# Fitting an antibody to a helical patch on 4-carboxymethyl-4-methylbutenolide mutase

This site asks a binder to cover nonpolar side chains that lie among acids and lysines. Burying a greasy surface is usually favorable, but taking water away from a neighboring charge is costly unless a polar partner takes its place. The patch is mostly helical and belongs to 4-carboxymethyl-4-methylbutenolide mutase from Pseudomonas reinekei. The binder is an antibody Fv.

Target sequence: MIRILYLLVKPESMSHEQFRKECVVHFQMSAGMPGLHKYEVRLVAGNPTDTHVPYLDVGRIDAIGECWFASEEQYQVYMESDIRKAWFEHGKYFIGQLKPFVTEELV

Starting antibody: VH: EVQLVQSGAEVKKPGASVKVSCKASGYTLTYFIIHWVRQAPGQGLEWIGYILPLVGTPTYRRKFQGRVTMTADTSTSTVYMELSSLRSEDTAVYYCARDGDDGFAWAYWGQGTLVTVSS VL: DVQVTQSPSSLSASVGDRVTITCRSSQSHKNYYGIEDLSWYLHKPGKAPQLLIYEASKRASGVPDRFSGSGSGTDFTLTISSLQPEDFATYYCQQDYYNQNTFGQGTKVEIK

Here is the predicted structure of the unmutated complex.
């Protein structure tokens, strides 16, 4: 299973309410997406409150997305699909910054 | 060949609504975003919003929120823009435009639909 | 909201002239691919707008090489190296910026 994690930052010009709605639309577009096994998106609700640990400020993250692919072959089916291209075009209109991570399951 | 063909000119009275159609051919409607743009006499181009035909969800410029409704009918390869509570300043040529194959390049436009709002 | 301002609003020129039109945006923008989302269009009365330049500097298919685009950040330029009779039209820049896509007010290029 190939898993890609995405960190999303909303545009400064967009309200959190509108960004939330666009994330739901983006999720709806993922239904039946060729080669895609699963898509999830979670809003960042905030940081853990007051701890004695001095965390570095790494900037605001507004949502976390994740895509699952059953195999490299299914990932290629997804990458070549026209529906995925439409999905990425929607991203241009509601995602200010996007950082993808290919992940490896450790535990 | 990619084509966007719009419905014909309309004459409306203030307070009425108008619904302009944009029929797509030469490609699959759901694979691209469709934008709506207008030009009033003596004015520049003004972006109204877009629709995602795959899911039927529109996004509107704030100025038009509450007066514009965009819909898509994938079975007929057609998108619609309806503007309500028409005023004389809504007199314009209305265009649909397809977002690009590989980005933001809007290379394909409808021929335009003149909407005239007069008493 | 993003404001996009063109200069000049109009100009008179002769066939063969070099024409330069500027576009200034109130806000720098690259899309989430890191690409400058600034386009230029030609518009004649009774016709649909015609895409000339996209991504600030790329010519659209079938557009003659006398048209060129340049610039980055907030300042962009369309240049017509040798004006032709069919080039007398109104030119628009457009910044594609989320739910605030904005056209400049236009530059009318007229026969001198």
């Amino acid at each position: 299973m190939i898993r890609i994690l995405y960190l999303l930052v909303k545009p400064e010009s967009m309200s959190h309410e509108q960004f939330r709605k666009e994330c739901v639309v983006h999720f709806q577009m993922s239904a039946g997406m060729p080669g895609l096994h699963k898509y999830e998106v979670r809003l960042v609700a905030g940081n853990p409150t007051d701890t004695h640990v001095p965390y570095l400020d790494v900037g605001r993250i507004d949502a976390i997305g994740e895509c699952w692919f059953a195999s490299e072959e299914q990932y290629q089916v997804y990458m070549e699909s026209d529906i995925r291209k439409a999905w990425f075009e929607h991203g241009k209109y509601f995602i200010g910054q996007l950082k993808p991570f290919v992940t490896e399951e450790l535990v | 060949e990619v084509q966007l063909v719009q419905s014909g000119a309309e004459v409306k009275k203030p307070g009425a609504s108008v619904k302009v159609s944009c029929k797509a051919s030469g490609y699959t409607l759901t694979y691209f975003i469709i934008h709506w743009v207008r030009q009033a006499p003596g004015q520049g181009l003004e972006w109204i919003g877009y629709i995602l035909p795959l899911v039927g969800t529109p996004t509107y410029r704030r100025k038009f929120q509450g007066r514009v409704t965009m819909t898509a009918d994938t079975s007929t390869s057609t998108v619609y823009m309806e503007l309500s509570s028409l005023r004389s300043e809504d007199t314009a040529v209305y265009y649909c435009a397809r977002d690009g194959d590989d980005g933001f390049a809007w290379a394909y436009w409808g021929q335009g639909t003149l909407v005239t709002v007069s008493s | 909201d993003v404001q996009v301002t063109q200069s000049p609003s109009s100009l008179s020129a002769s066939v063969g002239d070099r024409v330069t039109i500027t576009c200034r945006s109130s806000q720098s923008h690259k899309n989430y691919y890191g690409i400058e989302d600034l386009s230029w269009y030609l518009h004649k009365p009774g016709k649909a707008p015609q895409l000339l330049i996209y991504e600030a500097s790329k010519r659209a298919s079938g557009v003659p090489d006398r048209f060129s685009g340049s610039g980055s950040g907030t300042d962009f330029t369309l240049t017509i190296s040798s004006l032709q009779p069919e080039d007398f039209a109104t030119y628009y820049c457009q910044q594609d910026y989320y739910n605030q896509n904005t056209f400049g007010q236009g530059t009318k290029v007229e026969i001198k």

All structures and outcomes described here are computed predictions, and none comes from an experiment. Numbering runs sequentially along each chain and follows no antibody convention. Antibody residues are marked heavy or light, and all others belong to the target. Each round makes one or two replacements in the incumbent, the best design so far, and is judged against it.

## The heavy chain's first and second loops

Round 1 combines Y to N at heavy position 31 with N to G at light position 99. The tyrosine, in CDR-H1, lies against D82 and I83, while the CDR-L3 asparagine only grazes Y93. The pair is predicted to improve binding, and both replacements are carried forward. The smaller residues keep the same neighbors, and heavy H35 loses its packing with Y93 but retains a hydrogen bond. These contacts do not explain the gain, and neither replacement can be credited alone.

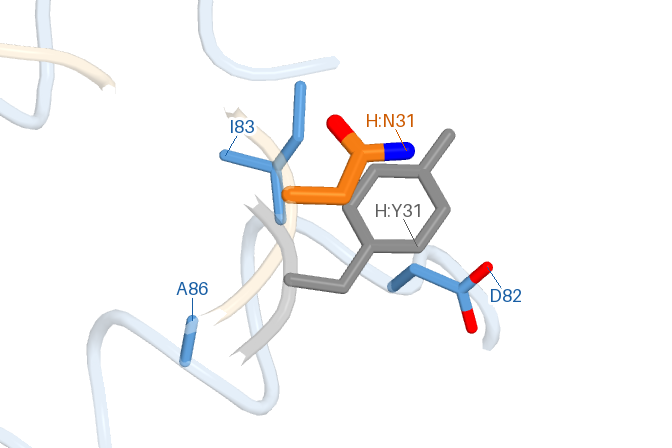
Y to N at heavy position 31 beside D82, I83 and A86, with the old side chain gray, the new one orange and target residues blue. Here and below, any dashes link polar atoms that lie close in one sampled model; a bond that most other predictions lack is treated as absent in the text.

Round 2 tries Y to W at heavy position 50, where the CDR-H2 tyrosine rests against Y93. The result is a large predicted loss. The model cannot place this antibody reliably, so there are no new contacts to read. Tryptophan's double ring may be too large for the space beside Y93.

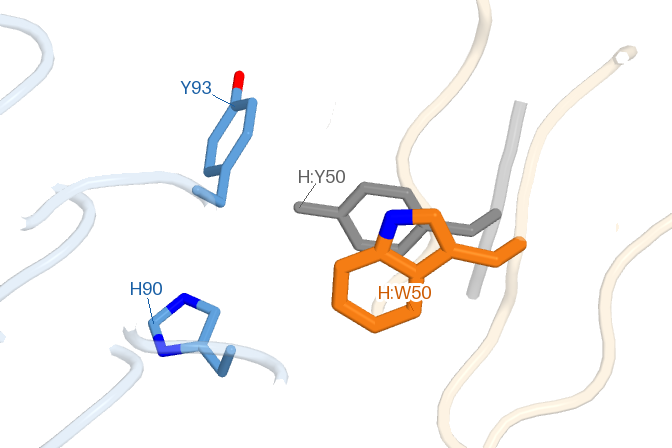
Y to W at heavy position 50, with target H90 and Y93.

In round 3 the replacement is L to D at heavy position 54, a CDR-H2 leucine that spans M29 and I83. The modelled interaction gets weaker. Aspartate reaches I83 but not M29, and other contacts lapse, including that of heavy F32 with D82. A short, charged side chain is probably a poor match for two nonpolar neighbors.

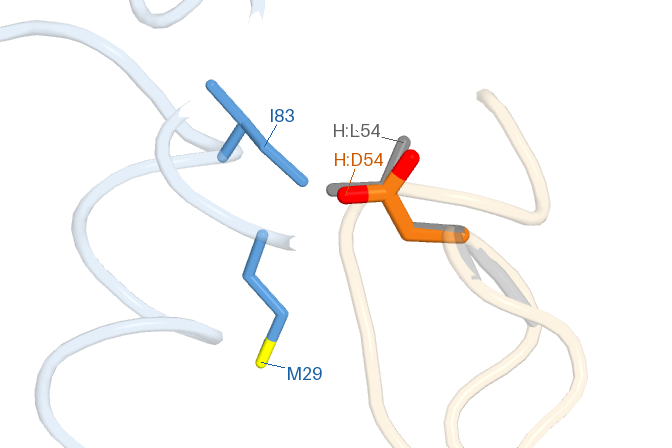
L to D at heavy position 54, with target M29 and I83.

Round 4 makes H to L at heavy position 35, whose CDR-H1 histidine hydrogen-bonds to Y93. This is predicted to be harmful. Leucine finds no lasting partner, and heavy D99 also loses its hydrogen bond to Y93. The likely cost is covering the target's hydroxyl while removing polar groups that satisfy it.

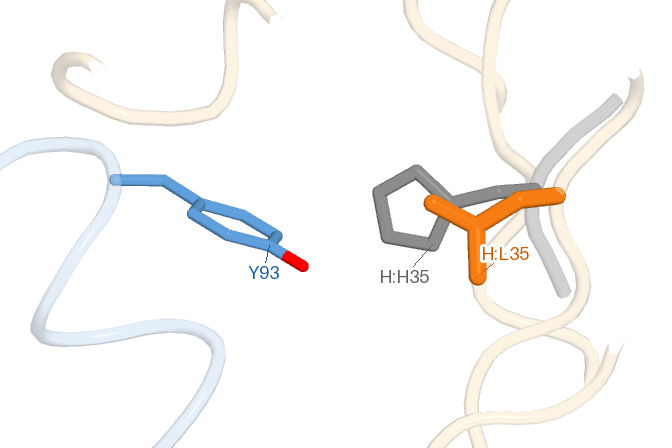
H to L at heavy position 35, with target Y93.

Round 5 tests L to I at heavy position 52, which sits against M29 and H90. The variant is more likely to bind, by the model, and becomes the incumbent. Isoleucine keeps both partners and heavy I33 now reaches H90, although heavy D99 lets go of Y93 and heavy D102 of K85. Since the two side chains are isomers, shape is the probable cause: branching nearer the backbone may seat CDR-H2 better.

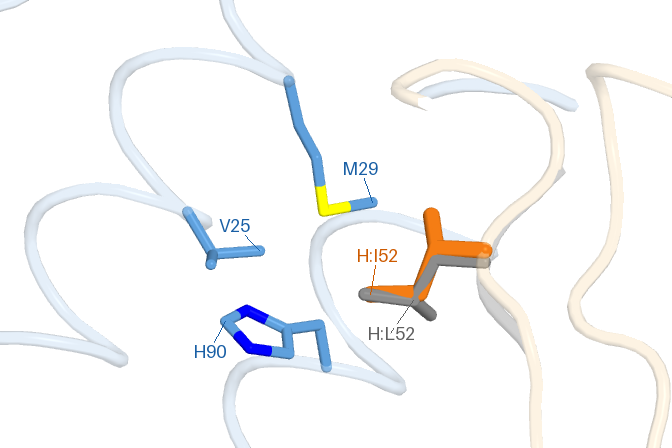
L to I at heavy position 52, with target V25, M29 and H90.

## Around K92, M29 and S13

Round 6 pairs F to I at heavy position 104 with Y to W at light position 32. The CDR-H3 phenylalanine contacts K92, and the CDR-L1 tyrosine covers G91, K92, I95 and L98. Predicted binding is about the same, so the incumbent stays. Isoleucine falls away from the target, tryptophan adds F88, and heavy D102 gains a salt bridge to R84. Losses and gains may cancel, though their separate effects are unknown.

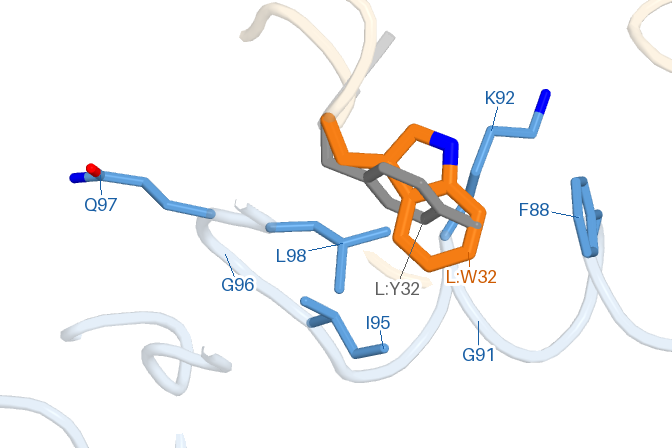
Y to W at light position 32, with target F88, G91, K92 and I95 through L98.

Round 7 places L to I at heavy position 54, over M29 and I83. The replacement is predicted to be harmless, and is not kept. Isoleucine holds both contacts, and a new salt bridge from heavy D101 to K85 brings no net benefit. Nonpolar coverage seems to matter more here than exact branching.

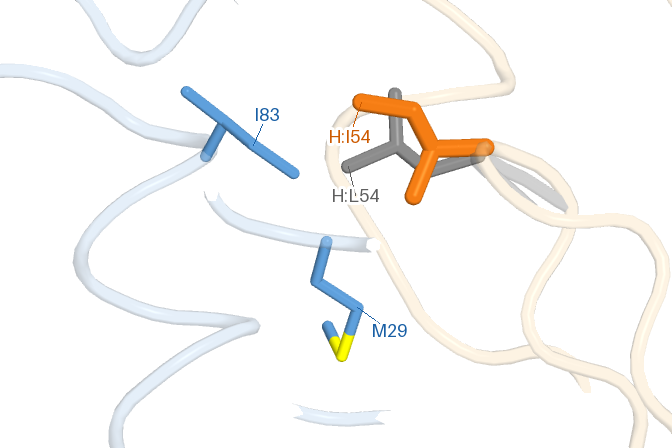
L to I at heavy position 54, with target M29 and I83.

In round 8, T to I at heavy position 57 alters a CDR-H2 residue that just brushes V25 and Q28. The modelled interaction holds level, and the incumbent stands. Isoleucine settles more fully against V25, but that contact may be too peripheral to count for much.

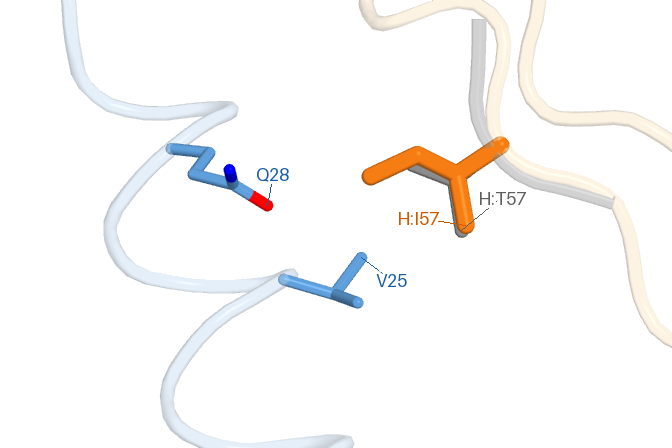
T to I at heavy position 57, with target V25 and Q28.

Round 9 makes Y to L at light position 97, where the CDR-L3 ring leans on S13. There is no clear predicted gain or loss, and tyrosine stays. Leucine makes no consistent contact with the target, which suggests that touching S13 is dispensable.

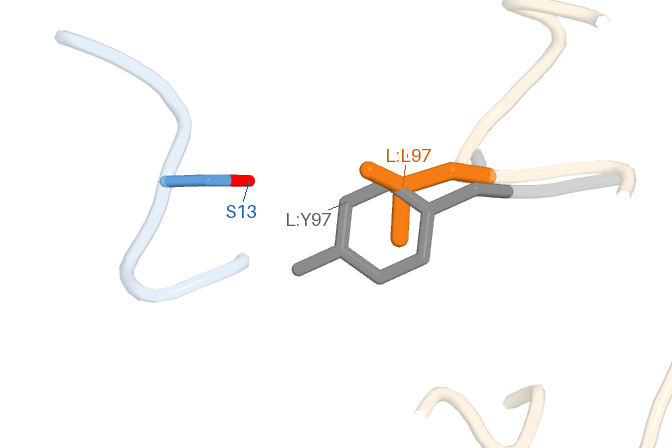
Y to L at light position 97, with target S13.

Round 10 joins T to V at heavy position 57 with G to S at heavy position 103. The threonine skims V25 and Q28, and the CDR-H3 glycine lies just within reach of K92. Together they are predicted to be neutral, and neither is adopted. Valine meets V25, while serine has no regular partner. As in round 8, a closer nonpolar contact with V25 comes without evident reward.

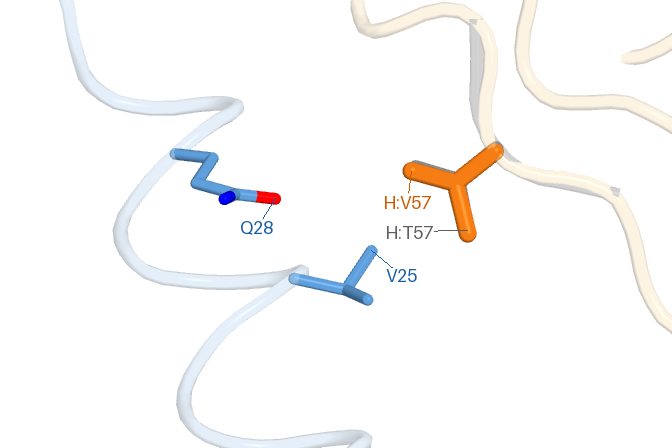
T to V at heavy position 57, with target V25 and Q28.

Round 11 tries Y to S at light position 97, again replacing the ring beside S13. This is predicted to impair binding. Serine loses S13, but so does the tolerated leucine, so that alone cannot be the reason. Here light N31 also parts from K92, and light Y32 from G91. A bulky residue at this position may help support the neighboring CDR-L1.

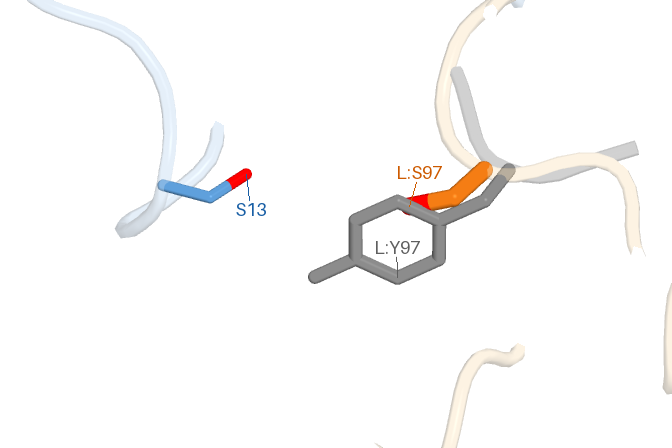
Y to S at light position 97, with target S13.

Round 12 combines L to Y at heavy position 54, next to M29 and I83, with N to D at light position 31, next to K92. The model finds binding about as likely as before, and the incumbent remains. Tyrosine keeps both neighbors and hydrogen-bonds to the backbone of target A31, while aspartate forms a salt bridge with K92. These polar contacts may only repay the cost of displacing water.

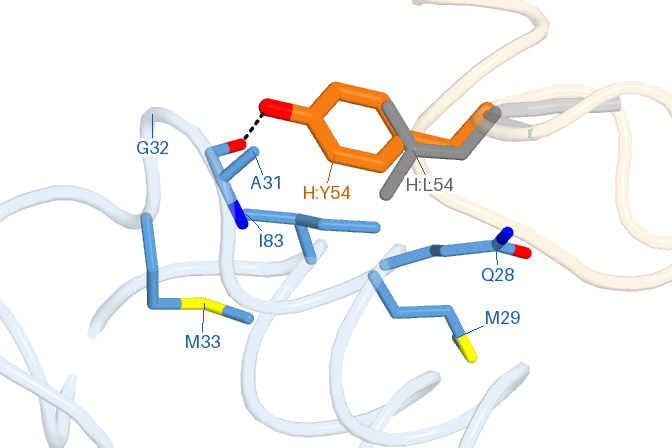
L to Y at heavy position 54, with target Q28, M29, A31, G32, M33 and I83.

## The target's stretch from D82 to L98

Round 13 makes D to V at heavy position 99, a CDR-H3 aspartate lying close to the similarly charged E89. The modelled interaction gets stronger, and this variant becomes the incumbent. Valine itself hardly reaches E89. However, heavy H35 now hydrogen-bonds to E89 and rests against Y93, and heavy F104 gains F88, while heavy I33 loses Y93. The benefit probably comes from removing repulsion between two acids, which lets the glutamate pair with the histidine.

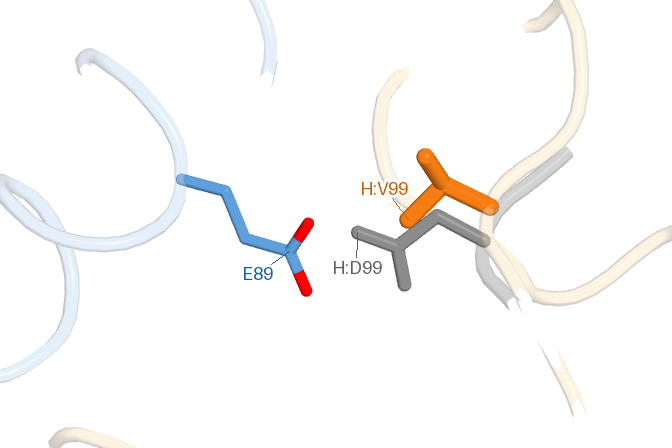
D to V at heavy position 99, with target E89.

Round 14 tests Y to M at light position 98, where the CDR-L3 tyrosine touches P11, Y93 and G96. Predicted binding is essentially unchanged, and the replacement is set aside. Methionine keeps P11 and trades the others for F94 and I95. A flexible nonpolar chain can apparently find comparable packing nearby.

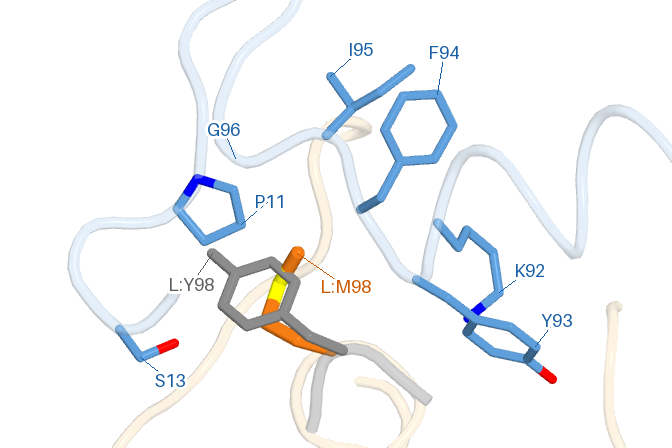
Y to M at light position 98, with target P11, S13 and K92 through G96.

Round 15 couples N to D at heavy position 31 with Y to L at light position 33. The asparagine lies against D82 and I83, and the tyrosine against F88. The pair is predicted to be harmless but does not displace the incumbent. Leucine preserves the F88 contact, while aspartate loses I83 and puts its charge near D82. Water may screen these two acids better than it does the pair at E89.

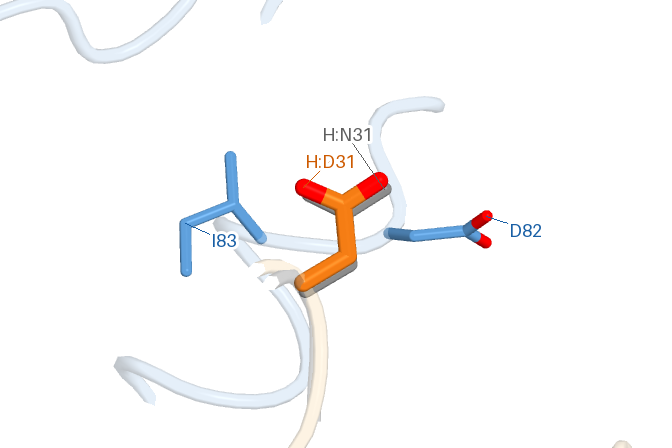
N to D at heavy position 31, with target D82 and I83.

In round 16 the replacement is D to N at light position 37, a CDR-L1 acid in a salt bridge with K92. The prediction hardly moves, and aspartate is retained. Asparagine has no stable contact with the target, and several nearby CDR-L1 contacts fade. Light D96 also pairs with K92 in the incumbent, which may make the lost bridge redundant.

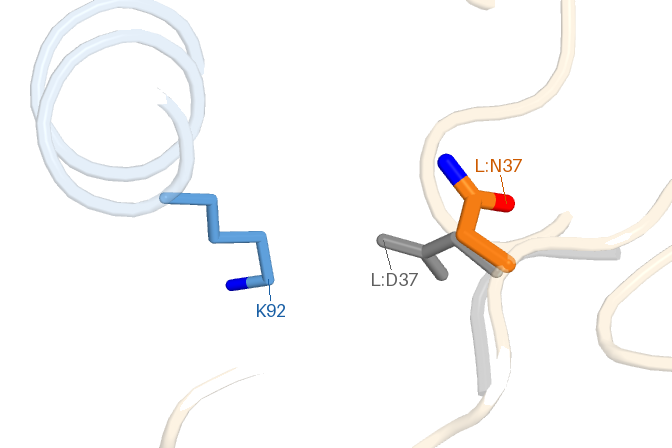
D to N at light position 37, with target K92.

Round 17 brings together N to D at heavy position 31 and F to Y at heavy position 32. Both old residues touch D82, and the asparagine also touches I83. The modelled interaction is about as strong as before, so neither is carried forward. All of that packing survives, with the new acid again near D82. This edge of the site appears tolerant of added polarity.

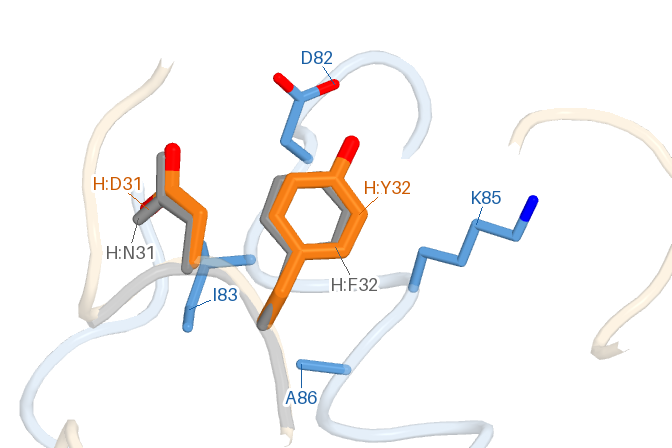
N to D at heavy position 31 and F to Y at heavy position 32, with target D82, I83, K85 and A86.

Round 18 tries Y to E at light position 32, the ring covering G91, K92, I95 and L98. The change is predicted to be neutral, leaving the incumbent in place. Glutamate loses G91 but lies along the others and hydrogen-bonds to the backbone of K92. That bond and the nearby positive charge may make up for the missing ring.

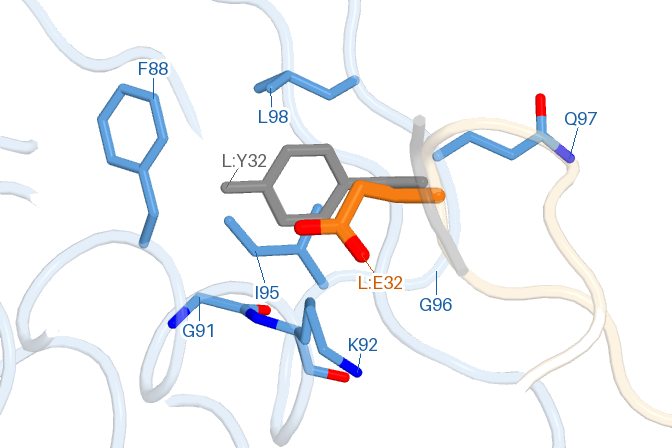
Y to E at light position 32, with target F88, G91, K92 and I95 through L98.

## The interface as a whole

The best design in the series is the one from round 13, a large predicted gain over the start with a confidently modelled interface. It carries Y to N at heavy position 31, L to I at heavy position 52, D to V at heavy position 99 and N to G at light position 99.

Final antibody: VH: EVQLVQSGAEVKKPGASVKVSCKASGYTLTNFIIHWVRQAPGQGLEWIGYIIPLVGTPTYRRKFQGRVTMTADTSTSTVYMELSSLRSEDTAVYYCARVGDDGFAWAYWGQGTLVTVSS VL: DVQVTQSPSSLSASVGDRVTITCRSSQSHKNYYGIEDLSWYLHKPGKAPQLLIYEASKRASGVPDRFSGSGSGTDFTLTISSLQPEDFATYYCQQDYYGQNTFGQGTKVEIK

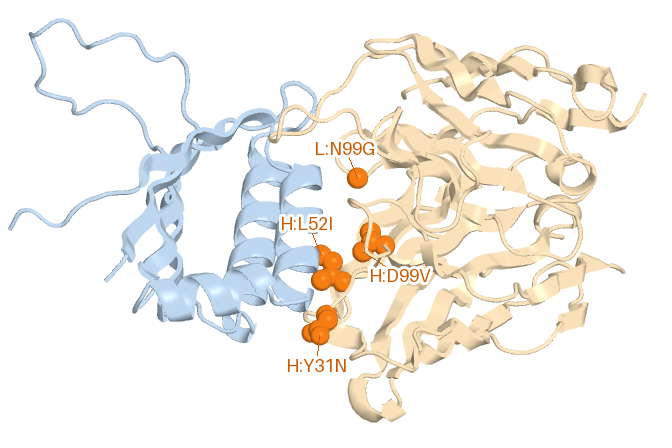
The whole final complex, with the target pale blue, the binder pale orange and side chains that differ from the start shown as orange spheres.

The predictions favor a closely fitted center around E89 and Y93. That means histidine at heavy position 35 for hydrogen bonding, tyrosine at heavy position 50 for packing, and an uncharged residue such as valine at heavy position 99. Over M29, they favor isoleucine at heavy position 52 and a sizeable, mostly nonpolar side chain at heavy position 54. Light position 97 appears to need bulk, with tyrosine and leucine serving about equally.

The light-chain contacts around K92 are more forgiving in the model, although light D96 is present in every variant and its importance is untested. Extra packing at V25 and added salt bridges bring no clear predicted benefit. The predictions argue against an acid beside E89 or between M29 and I83, tryptophan at heavy position 50, a nonpolar residue at heavy position 35, and a small polar one at light position 97.